The target was a (+)-neomenthol dehydrogenase-like protein from Mesangiospermae.

Target sequence, possibly a single domain of the protein: MEEAICRPTSKRIAVVTGANKGIGLEIVKQLASNGVMVLLTARDVKRGTEAVEKLKESGFSDVVFHQLDVADTSSIASLADFIKTQFGKLDILVNNAAILGIIVDLQHLDSSTKESMEQSGA

Starting minibinder sequence: QAFLMIAGKKVLEAEGPTWLVMQIRFISDVAILVGAVDKNNPRRLRRYAFRPDGTEIPLSDVSEEFLRLVQ

Computed backbone of the complex, before any changes:
């Protein structure tokens, strides 16, 4: 399996949280159908890996799995490092996970981050 | 809470714990159409349009292309 590992294209790069099923999975399909390279992320590695395998069998080739627990700072850092190393950018982030706040670090942190944290809790 | 970022900008934030992005469609390289919903009130689908750089634009500016894509 010597298929090229070239990813540095002009394609947009997207991350979708909680994407192994349901609405998140549907969003992954929609993005991939529009020429976007999509990181399908989920807390459960097995279910996430299975979701990507099924998508590839269905013809969605620009999908990659990466584990993400949005409540775990180390998990977020691992994803950010993977994105930086493999693609060098992140164009779209769809966060439909119920747990919030931490994903902010995948984007540039500026003054808006501080004000966003004043939101009323759940 | 759910949110959507485009080009490094947070362009949408959910108003509650059951809000989420449900649809994303591109109109060429001109616009990104986004549908967001509250799972507990799915009849209130809210629609938005953004340029690829994250700038929000009125839906009327993309209405012809929007009508073709969503019927």
């Amino acid at each position: 399996m010597e298929e090229a590992i070239c990813r540095p294209t002009s394609k947009r790069i997207a991350v979708v949280t909680g994407a192994n099923k349901g609405i998140g999975l549907e969003i992954v399909k929609q993005l991939a159908s529009n020429g976007v390279m999509v990181l399908l992320t989920a807390r459960d590695v097995k279910r996430g890996t299975e979701a990507v395998e099924k998508l590839k069998e269905s013809g969605f080739s620009d999908v990659v799995f990466h584990q993400l627990d949005v409540a775990d700072t180390s998990s977020i850092a691992s994803l950010a490092d993977f994105i930086k190393t493999q693609f060098g950018k992140l164009d779209i982030l769809v966060n439909n996970a119920a747990i919030l706040g931490i994903i902010v670090d995948l984007q540039h942190l500026d003054s808006s981050t501080k004000e966003s944290m004043e939101q009323s809790g759940a | 809470q759910a949110f959507l970022m485009i080009a490094g900008k947070k362009v949408l934030e959910a108003e509650g714990p059951t809000w989420l992005v449900m649809q994303i469609r591109f109109i060429s390289d001109v616009a990104i159409l986004v549908g967001a919903v509250d799972k507990n009130n799915p009849r209130r689908l809210r629609r938005y349009a953004f340029r690829p750089d994250g700038t929000e634009i009125p839906l009327s500016d993309v209405s012809e292309e929007f009508l073709r894509l969503v019927q």

All structures and binding outcomes described here were predicted by computation, and none was measured.

## Round 1: position 22

Evaluated M to S at position 22, in the binder's third strand. Verdict: a large predicted gain. M22 had rested against target I23, whereas serine only grazed the target's helical residues I23, I27 and Q30. The smaller side chain may have let the strand settle with less crowding. This variant became the parent.

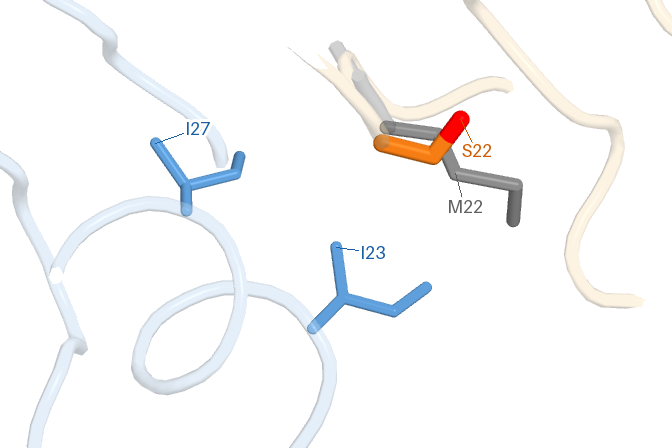
M to S at position 22 near target I23 and I27, with the old side chain gray, the new one orange and target residues blue. These views use one predicted model apiece and draw its polar contacts as dashes; some don't hold up in repeat predictions, and the text doesn't count them.

## Round 2: position 25

Introduced into the third strand, R to H at position 25 was a major setback for predicted binding. R25 had made only glancing contact with target N34, yet the variant could not be placed reliably on the target. So light a contact did not explain the loss. The parent was kept.

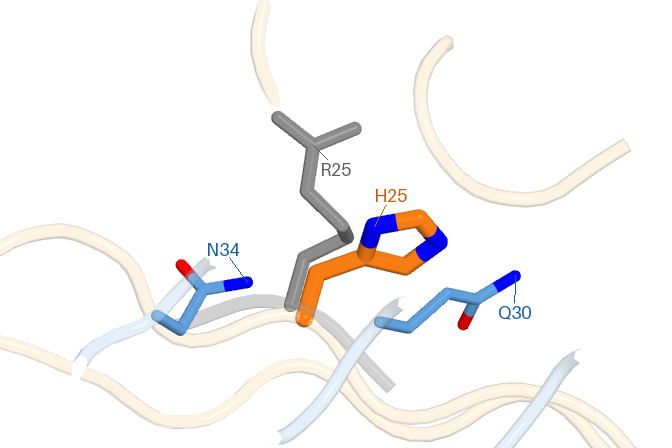
R to H at position 25, with target Q30 and N34.

## Round 3: positions 22 and 26

With the parent as the baseline, S to E at position 22 and F to W at position 26 sharply lowered predicted affinity. Binder F26, in the third strand, had nestled among target R12, N34, V36 and I92. The variant had no dependable bound structure and was dropped. Both replacements were larger, so crowding at either site was plausible.

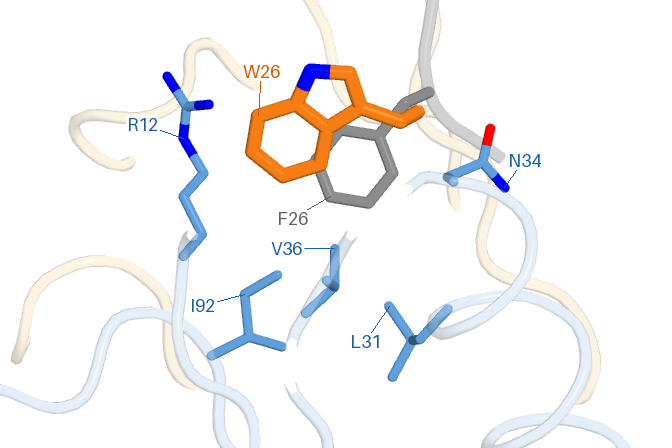
F to W at position 26, with target R12, L31, N34, V36 and I92.

## Round 4: positions 21 and 30

Evaluated V to I at position 21 and V to D at position 30. Verdict: a predicted gain. In the third strand, I21 kept valine's contact with target V94 and its backbone hydrogen bond to N96, but lost the contact with I27. Binder loop position 30 had no stable target contact before or after, while binder P52 newly met target R12. The contacts did not show which mutation helped, and both were carried forward.

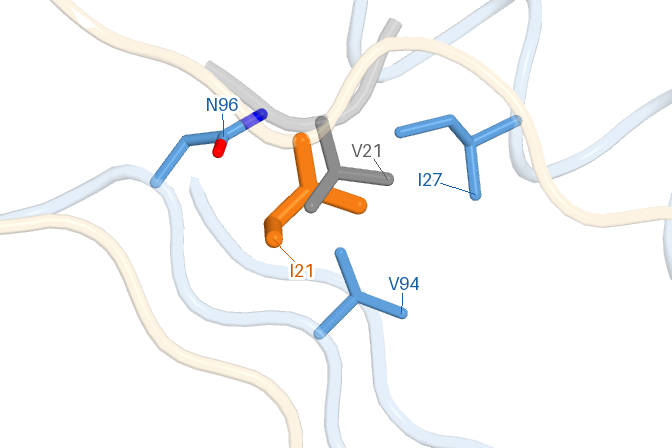
V to I at position 21, with target I27, V94 and N96.

## Round 5: positions 4 and 24

Introduced together, L to I at position 4 and I to R at position 24 were a severe setback for predicted binding. Binder L4, in the first strand, had touched target V94, and binder I24 had lain against target L31 and V94. No convincing complex emerged, and the parent stayed. A charged arginine facing those nonpolar residues was a likely cause, though it was not tested alone.

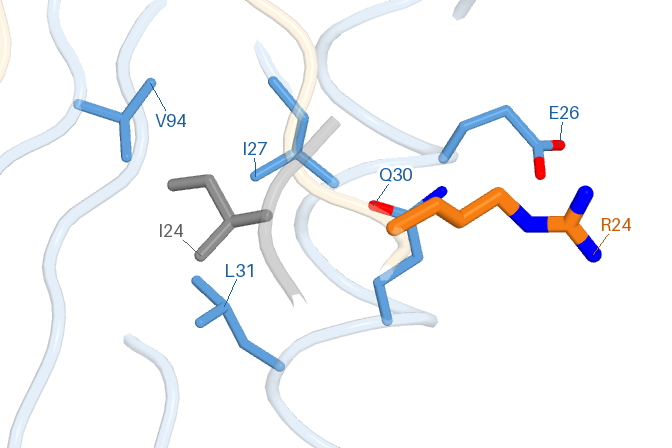
I to R at position 24, with the variant laid onto the parent's pose beside target E26, I27, Q30, L31 and V94.

## Round 6: position 2

Relative to the parent, A to T at position 2 lowered predicted affinity. Both side chains sat against target N96 from a loop near the binder's N terminus, so the contacts offered no explanation. Threonine's branched shape may have suited the backbone less well. Alanine was retained.

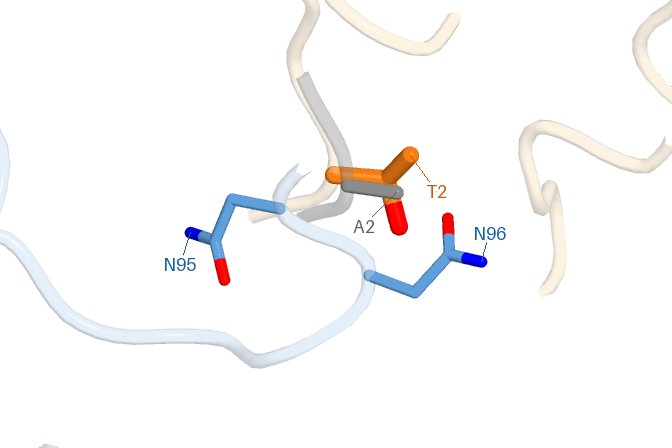
A to T at position 2, with target N95 and N96.

## Round 7: positions 2 and 20

Evaluated A to G at position 2 and L to T at position 20. Verdict: a predicted loss. Without alanine's methyl group, binder G2 only skimmed target N95 and N96. In the third strand, T20 replaced leucine's packing against target N96 with a hydrogen bond. That bond apparently did not make up for the reduced packing or glycine's flexibility, and neither mutation was kept.

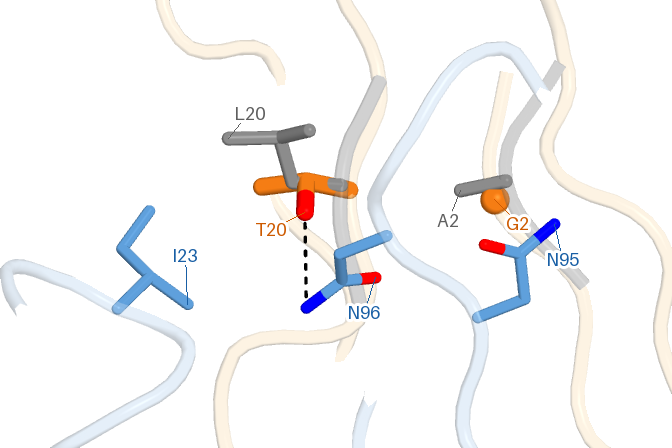
L to T at position 20 and A to G at position 2, with target I23, N95 and N96.

## Round 8: positions 5 and 7

Introduced into the parent, M to I at position 5 and A to K at position 7 were a setback for predicted binding. In the first strand, I5 preserved the backbone hydrogen bond with target L93 and the contacts with L93 and Q107. Binder loop residue K7 kept its backbone bond with target D91 and added a salt bridge to it. These contacts did not account for the decline, although exposed salt bridges often contribute little. The pair was set aside.

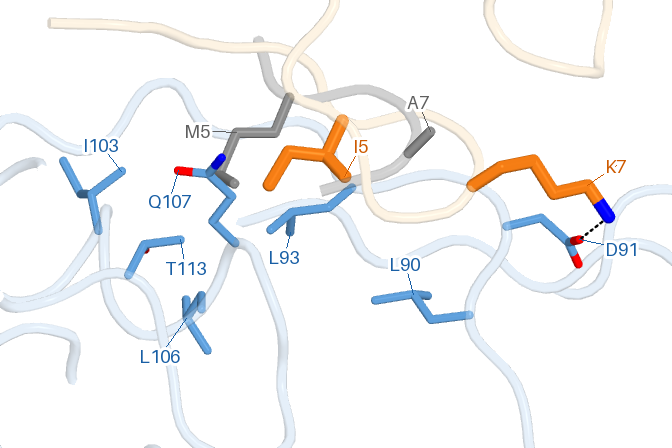
M to I at position 5 and A to K at position 7, with target residues including D91, L93 and Q107.

## Round 9: positions 3 and 52

With the parent as the baseline, F to Y at position 3 and P to M at position 52 raised predicted affinity. In the first strand, Y3 still lay against target L93, N95 and I103, lost I102, and added a hydrogen bond to N95. Binder loop residue M52 reached target I92 as well as R12.

Binder D30 also formed a salt bridge with target R12, while binder F26 gave up target R12, I92 and its backbone bond to N34. Either tyrosine's hydroxyl or methionine's longer reach could have helped. The double mutant became the parent.

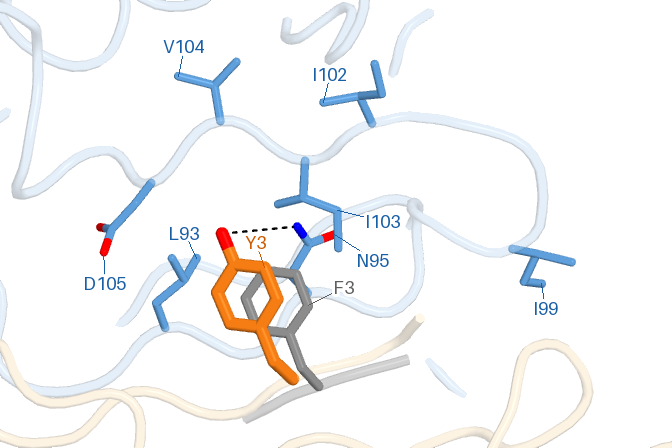
F to Y at position 3, with target residues including L93, N95, I102 and I103.

## Round 10: positions 25 and 26

Evaluated R to E at position 25 and F to H at position 26. Verdict: a large predicted loss. The binder shifted, bringing its E25 against target Q30 and its I24 against target I27. Binder H26 retained target N34 but lost V36. The charge reversal, the more polar ring or both may have been responsible. The parent stood.

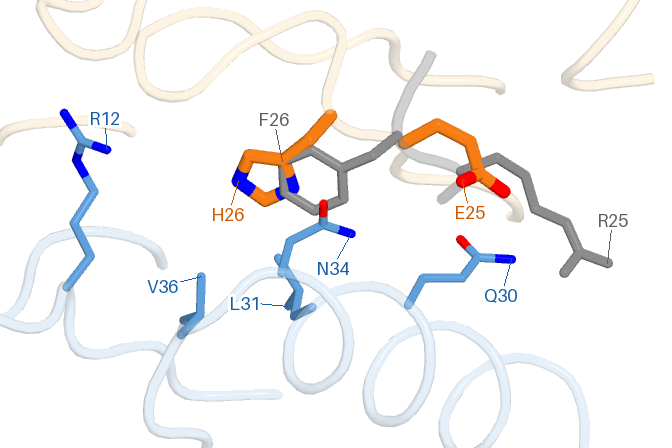
F to H at position 26 and R to E at position 25, with target R12, Q30, L31, N34 and V36.

## Round 11: positions 23 and 39

Introduced together, Q to N at position 23 and K to V at position 39 were neutral for predicted binding. In the third strand, N23 made a hydrogen bond to target Q30, which glutamine had only brushed. Binder loop position 39 exchanged a faint contact with target I99 for one with target I23. The new bond may have done little more than replace one to water. Neither mutation was adopted.

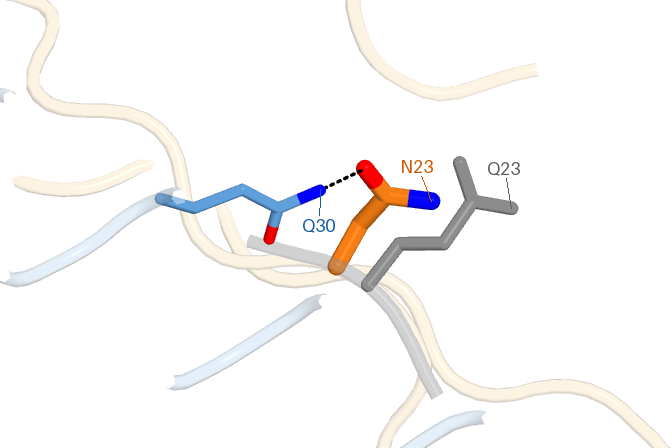
Q to N at position 23, with target Q30.

## Round 12: positions 20 and 30

Against the parent, L to F at position 20 and D to T at position 30 kept predicted affinity near baseline. Binder L20 had touched target I23, N96 and I99, of which phenylalanine kept only N96. Binder T30 lost the salt bridge with target R12. Those contacts seemed dispensable, unless the mutations offset each other. The parent was unchanged.

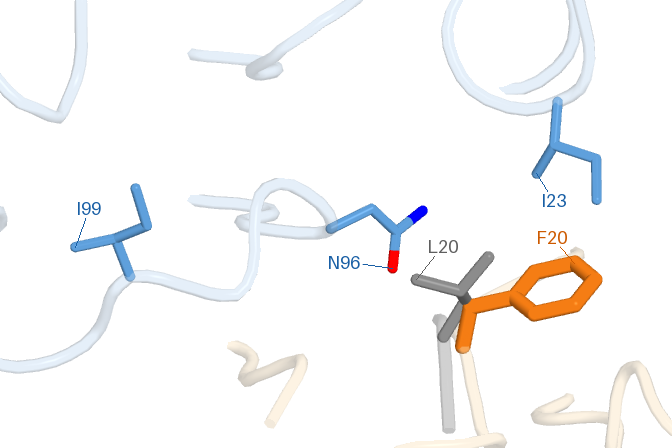
L to F at position 20, with target I23, N96 and I99.

## Round 13: positions 5 and 24

Evaluated M to W at position 5 and I to T at position 24. Verdict: a predicted loss. Binder W5 engaged target L93 as methionine had, while binder T24 traded contact with target L31 for an added hydrogen bond to Q30. Binder Y3 lost its packing against target L93 and N95 and its side-chain bond to N95. Tryptophan may have displaced that neighbouring tyrosine, and threonine probably covered the nonpolar surface less well. Both were discarded.

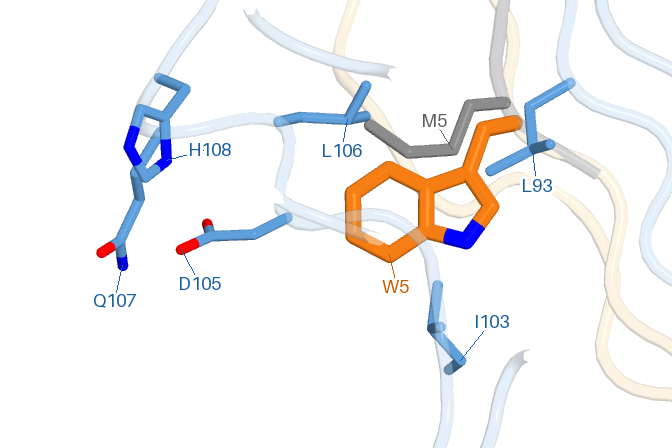
M to W at position 5, with target residues including L93, I103 and Q107.

## Round 14: positions 21 and 29

Introduced into the parent, I to R at position 21 and D to N at position 29 were a major setback for predicted binding. Binder loop residue N29 kept the backbone bond to target R12, but binder R21 lost isoleucine's hold on target V94 and N96. The binder moved, its A2 and L20 left target N96, and its I24 lost the backbone bond to target Q30. A long, charged side chain at a nonpolar site seemed the likelier cause. The parent remained.

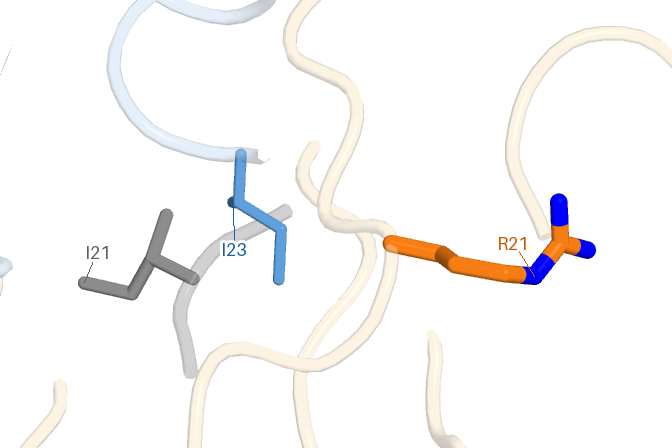
I to R at position 21 near target I23, with the parent laid onto the new pose.

## Round 15: position 6

With the parent as the baseline, I to N at position 6 greatly lowered predicted affinity. Binder I6 had scarcely reached target D91, yet the variant had no reliable placement. The interface did not explain this; isoleucine may instead have supported the first strand within the binder's own fold. It was retained.

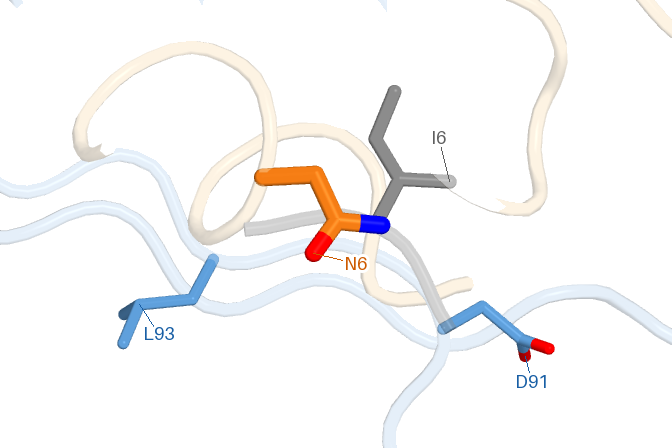
I to N at position 6, with the variant laid onto the parent's pose beside target D91 and L93.

## Round 16: positions 4 and 21

Evaluated L to I at position 4 and I to T at position 21. Verdict: a predicted loss. Binder L4 had lightly touched target I92, L93 and V94, and isoleucine brushed only L93. Binder T21 kept target V94 and the backbone bond to N96, and both it and binder I24 gained target I27. Placing a hydroxyl among nonpolar residues may have been costly, but position 4 could also have contributed. Neither mutation advanced.

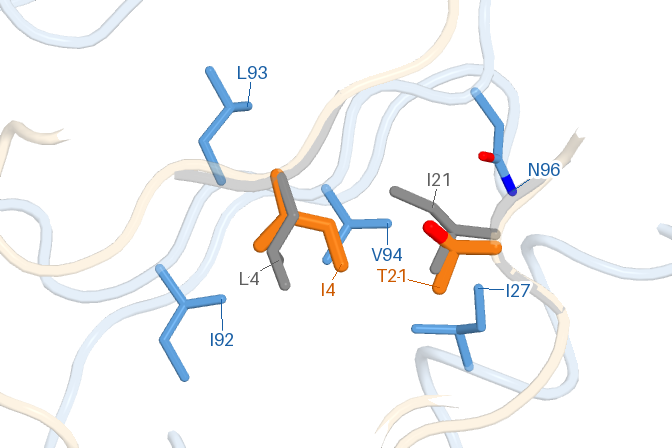
I to T at position 21 and L to I at position 4, with target I27, I92, L93, V94 and N96.

## Round 17: positions 4 and 20

Introduced together, L to Y at position 4 and L to M at position 20 were a setback for predicted binding. The binder shifted: its Y4 met target I103 and took over from its Y3 in pairing with the backbone of target N95, while its I6 paired with target L93. This suggested that the first strand had slipped by one residue. Binder M20 kept target I23 and N96 but lost I99. The parent was kept.

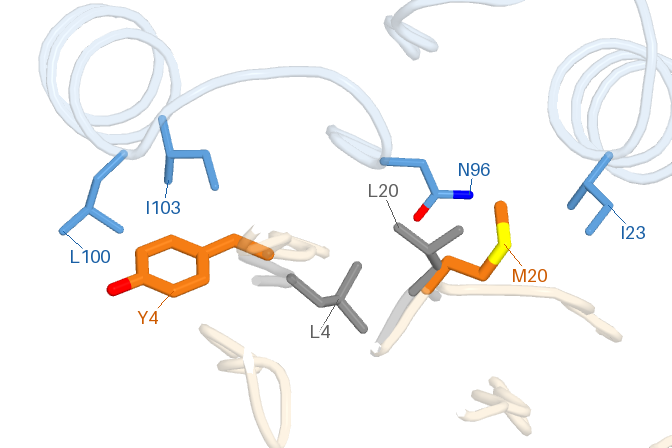
L to Y at position 4 and L to M at position 20 near target I23, N96, L100 and I103, with the parent laid onto the new pose.

## Round 18: positions 24 and 26

Relative to the parent, I to S at position 24 and F to V at position 26 steeply lowered predicted affinity. Binder S24 still touched target L31 and held the backbone bond to Q30. Binder V26 lost target V36, and binder D30 lost its salt bridge with target R12. Shrinking both side chains probably buried less nonpolar surface, despite a new contact between binder Q23 and target Q30. The variant was dropped.

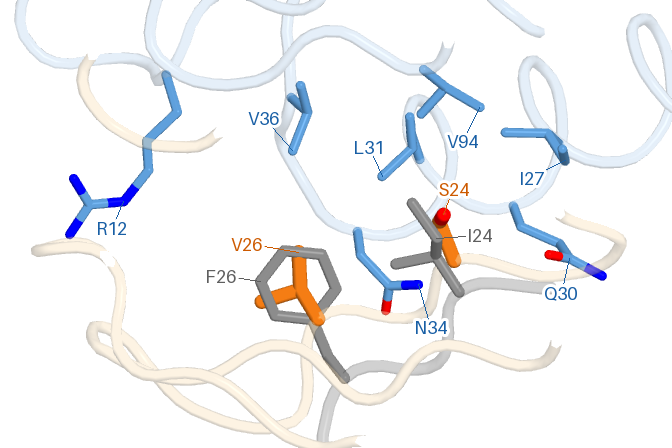
I to S at position 24 and F to V at position 26, with target residues including R12, Q30, L31, N34 and V36.

## Round 19: positions 3 and 7

Evaluated Y to S at position 3 and A to K at position 7. Verdict: predicted to be neutral. Binder S3 lost tyrosine's side-chain contacts, but the backbone bonds with target N95 and D91 survived. Binder M5 gained target I103, and the backbone of binder G8 bonded to target Q107 and D110, which may have compensated. The parent stayed.

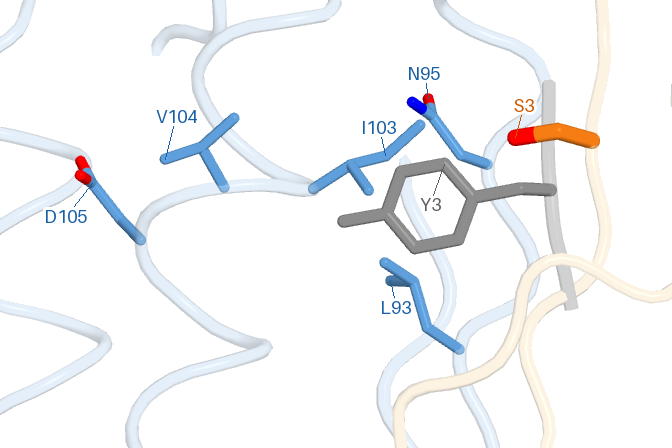
Y to S at position 3, with target L93, N95, I103, V104 and D105.

## The resulting design

The best design was the variant from round 9, predicted to bind far better than the start and modelled with a confident interface. It carried F to Y at position 3, V to I at position 21, M to S at position 22, V to D at position 30 and P to M at position 52.

Final sequence: QAYLMIAGKKVLEAEGPTWLISQIRFISDDAILVGAVDKNNPRRLRRYAFRMDGTEIPLSDVSEEFLRLVQ

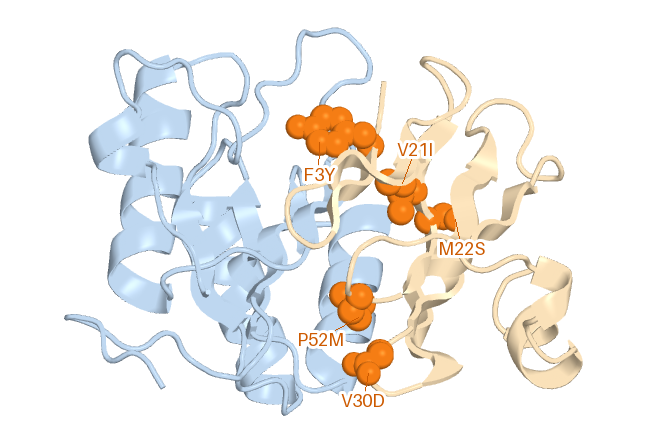
The whole final complex, with the target pale blue, the binder pale orange and side chains that differ from the start as orange spheres.

## What the predictions favored

The predictions favored a binder held by backbone hydrogen bonds, from its positions 3, 5 and 7 to target N95, L93 and D91, and from its positions 21 and 24 to target N96 and Q30. Nonpolar side chains appeared to support that framework: binder I21 against target V94, binder I24 against target L31, and binder F26 against target N34 and V36. The preferred binder also had a small serine at 22, alanine at 2, leucine at 4 and methionine at 5. Its D30 and M52 met target R12, although positions 3 and 30 each tolerated a paired substitution.

The changes to avoid were polar or charged residues at binder positions 21 and 24, a larger, smaller or more polar replacement for F26, and a bulky ring at 4, all inferred from paired mutations. Single mutations strongly favored keeping binder I6 over asparagine and R25 over histidine, even though both hardly contacted the target. Extra side-chain hydrogen bonds or salt bridges did not reliably improve predicted binding, particularly when they came at the expense of nonpolar packing.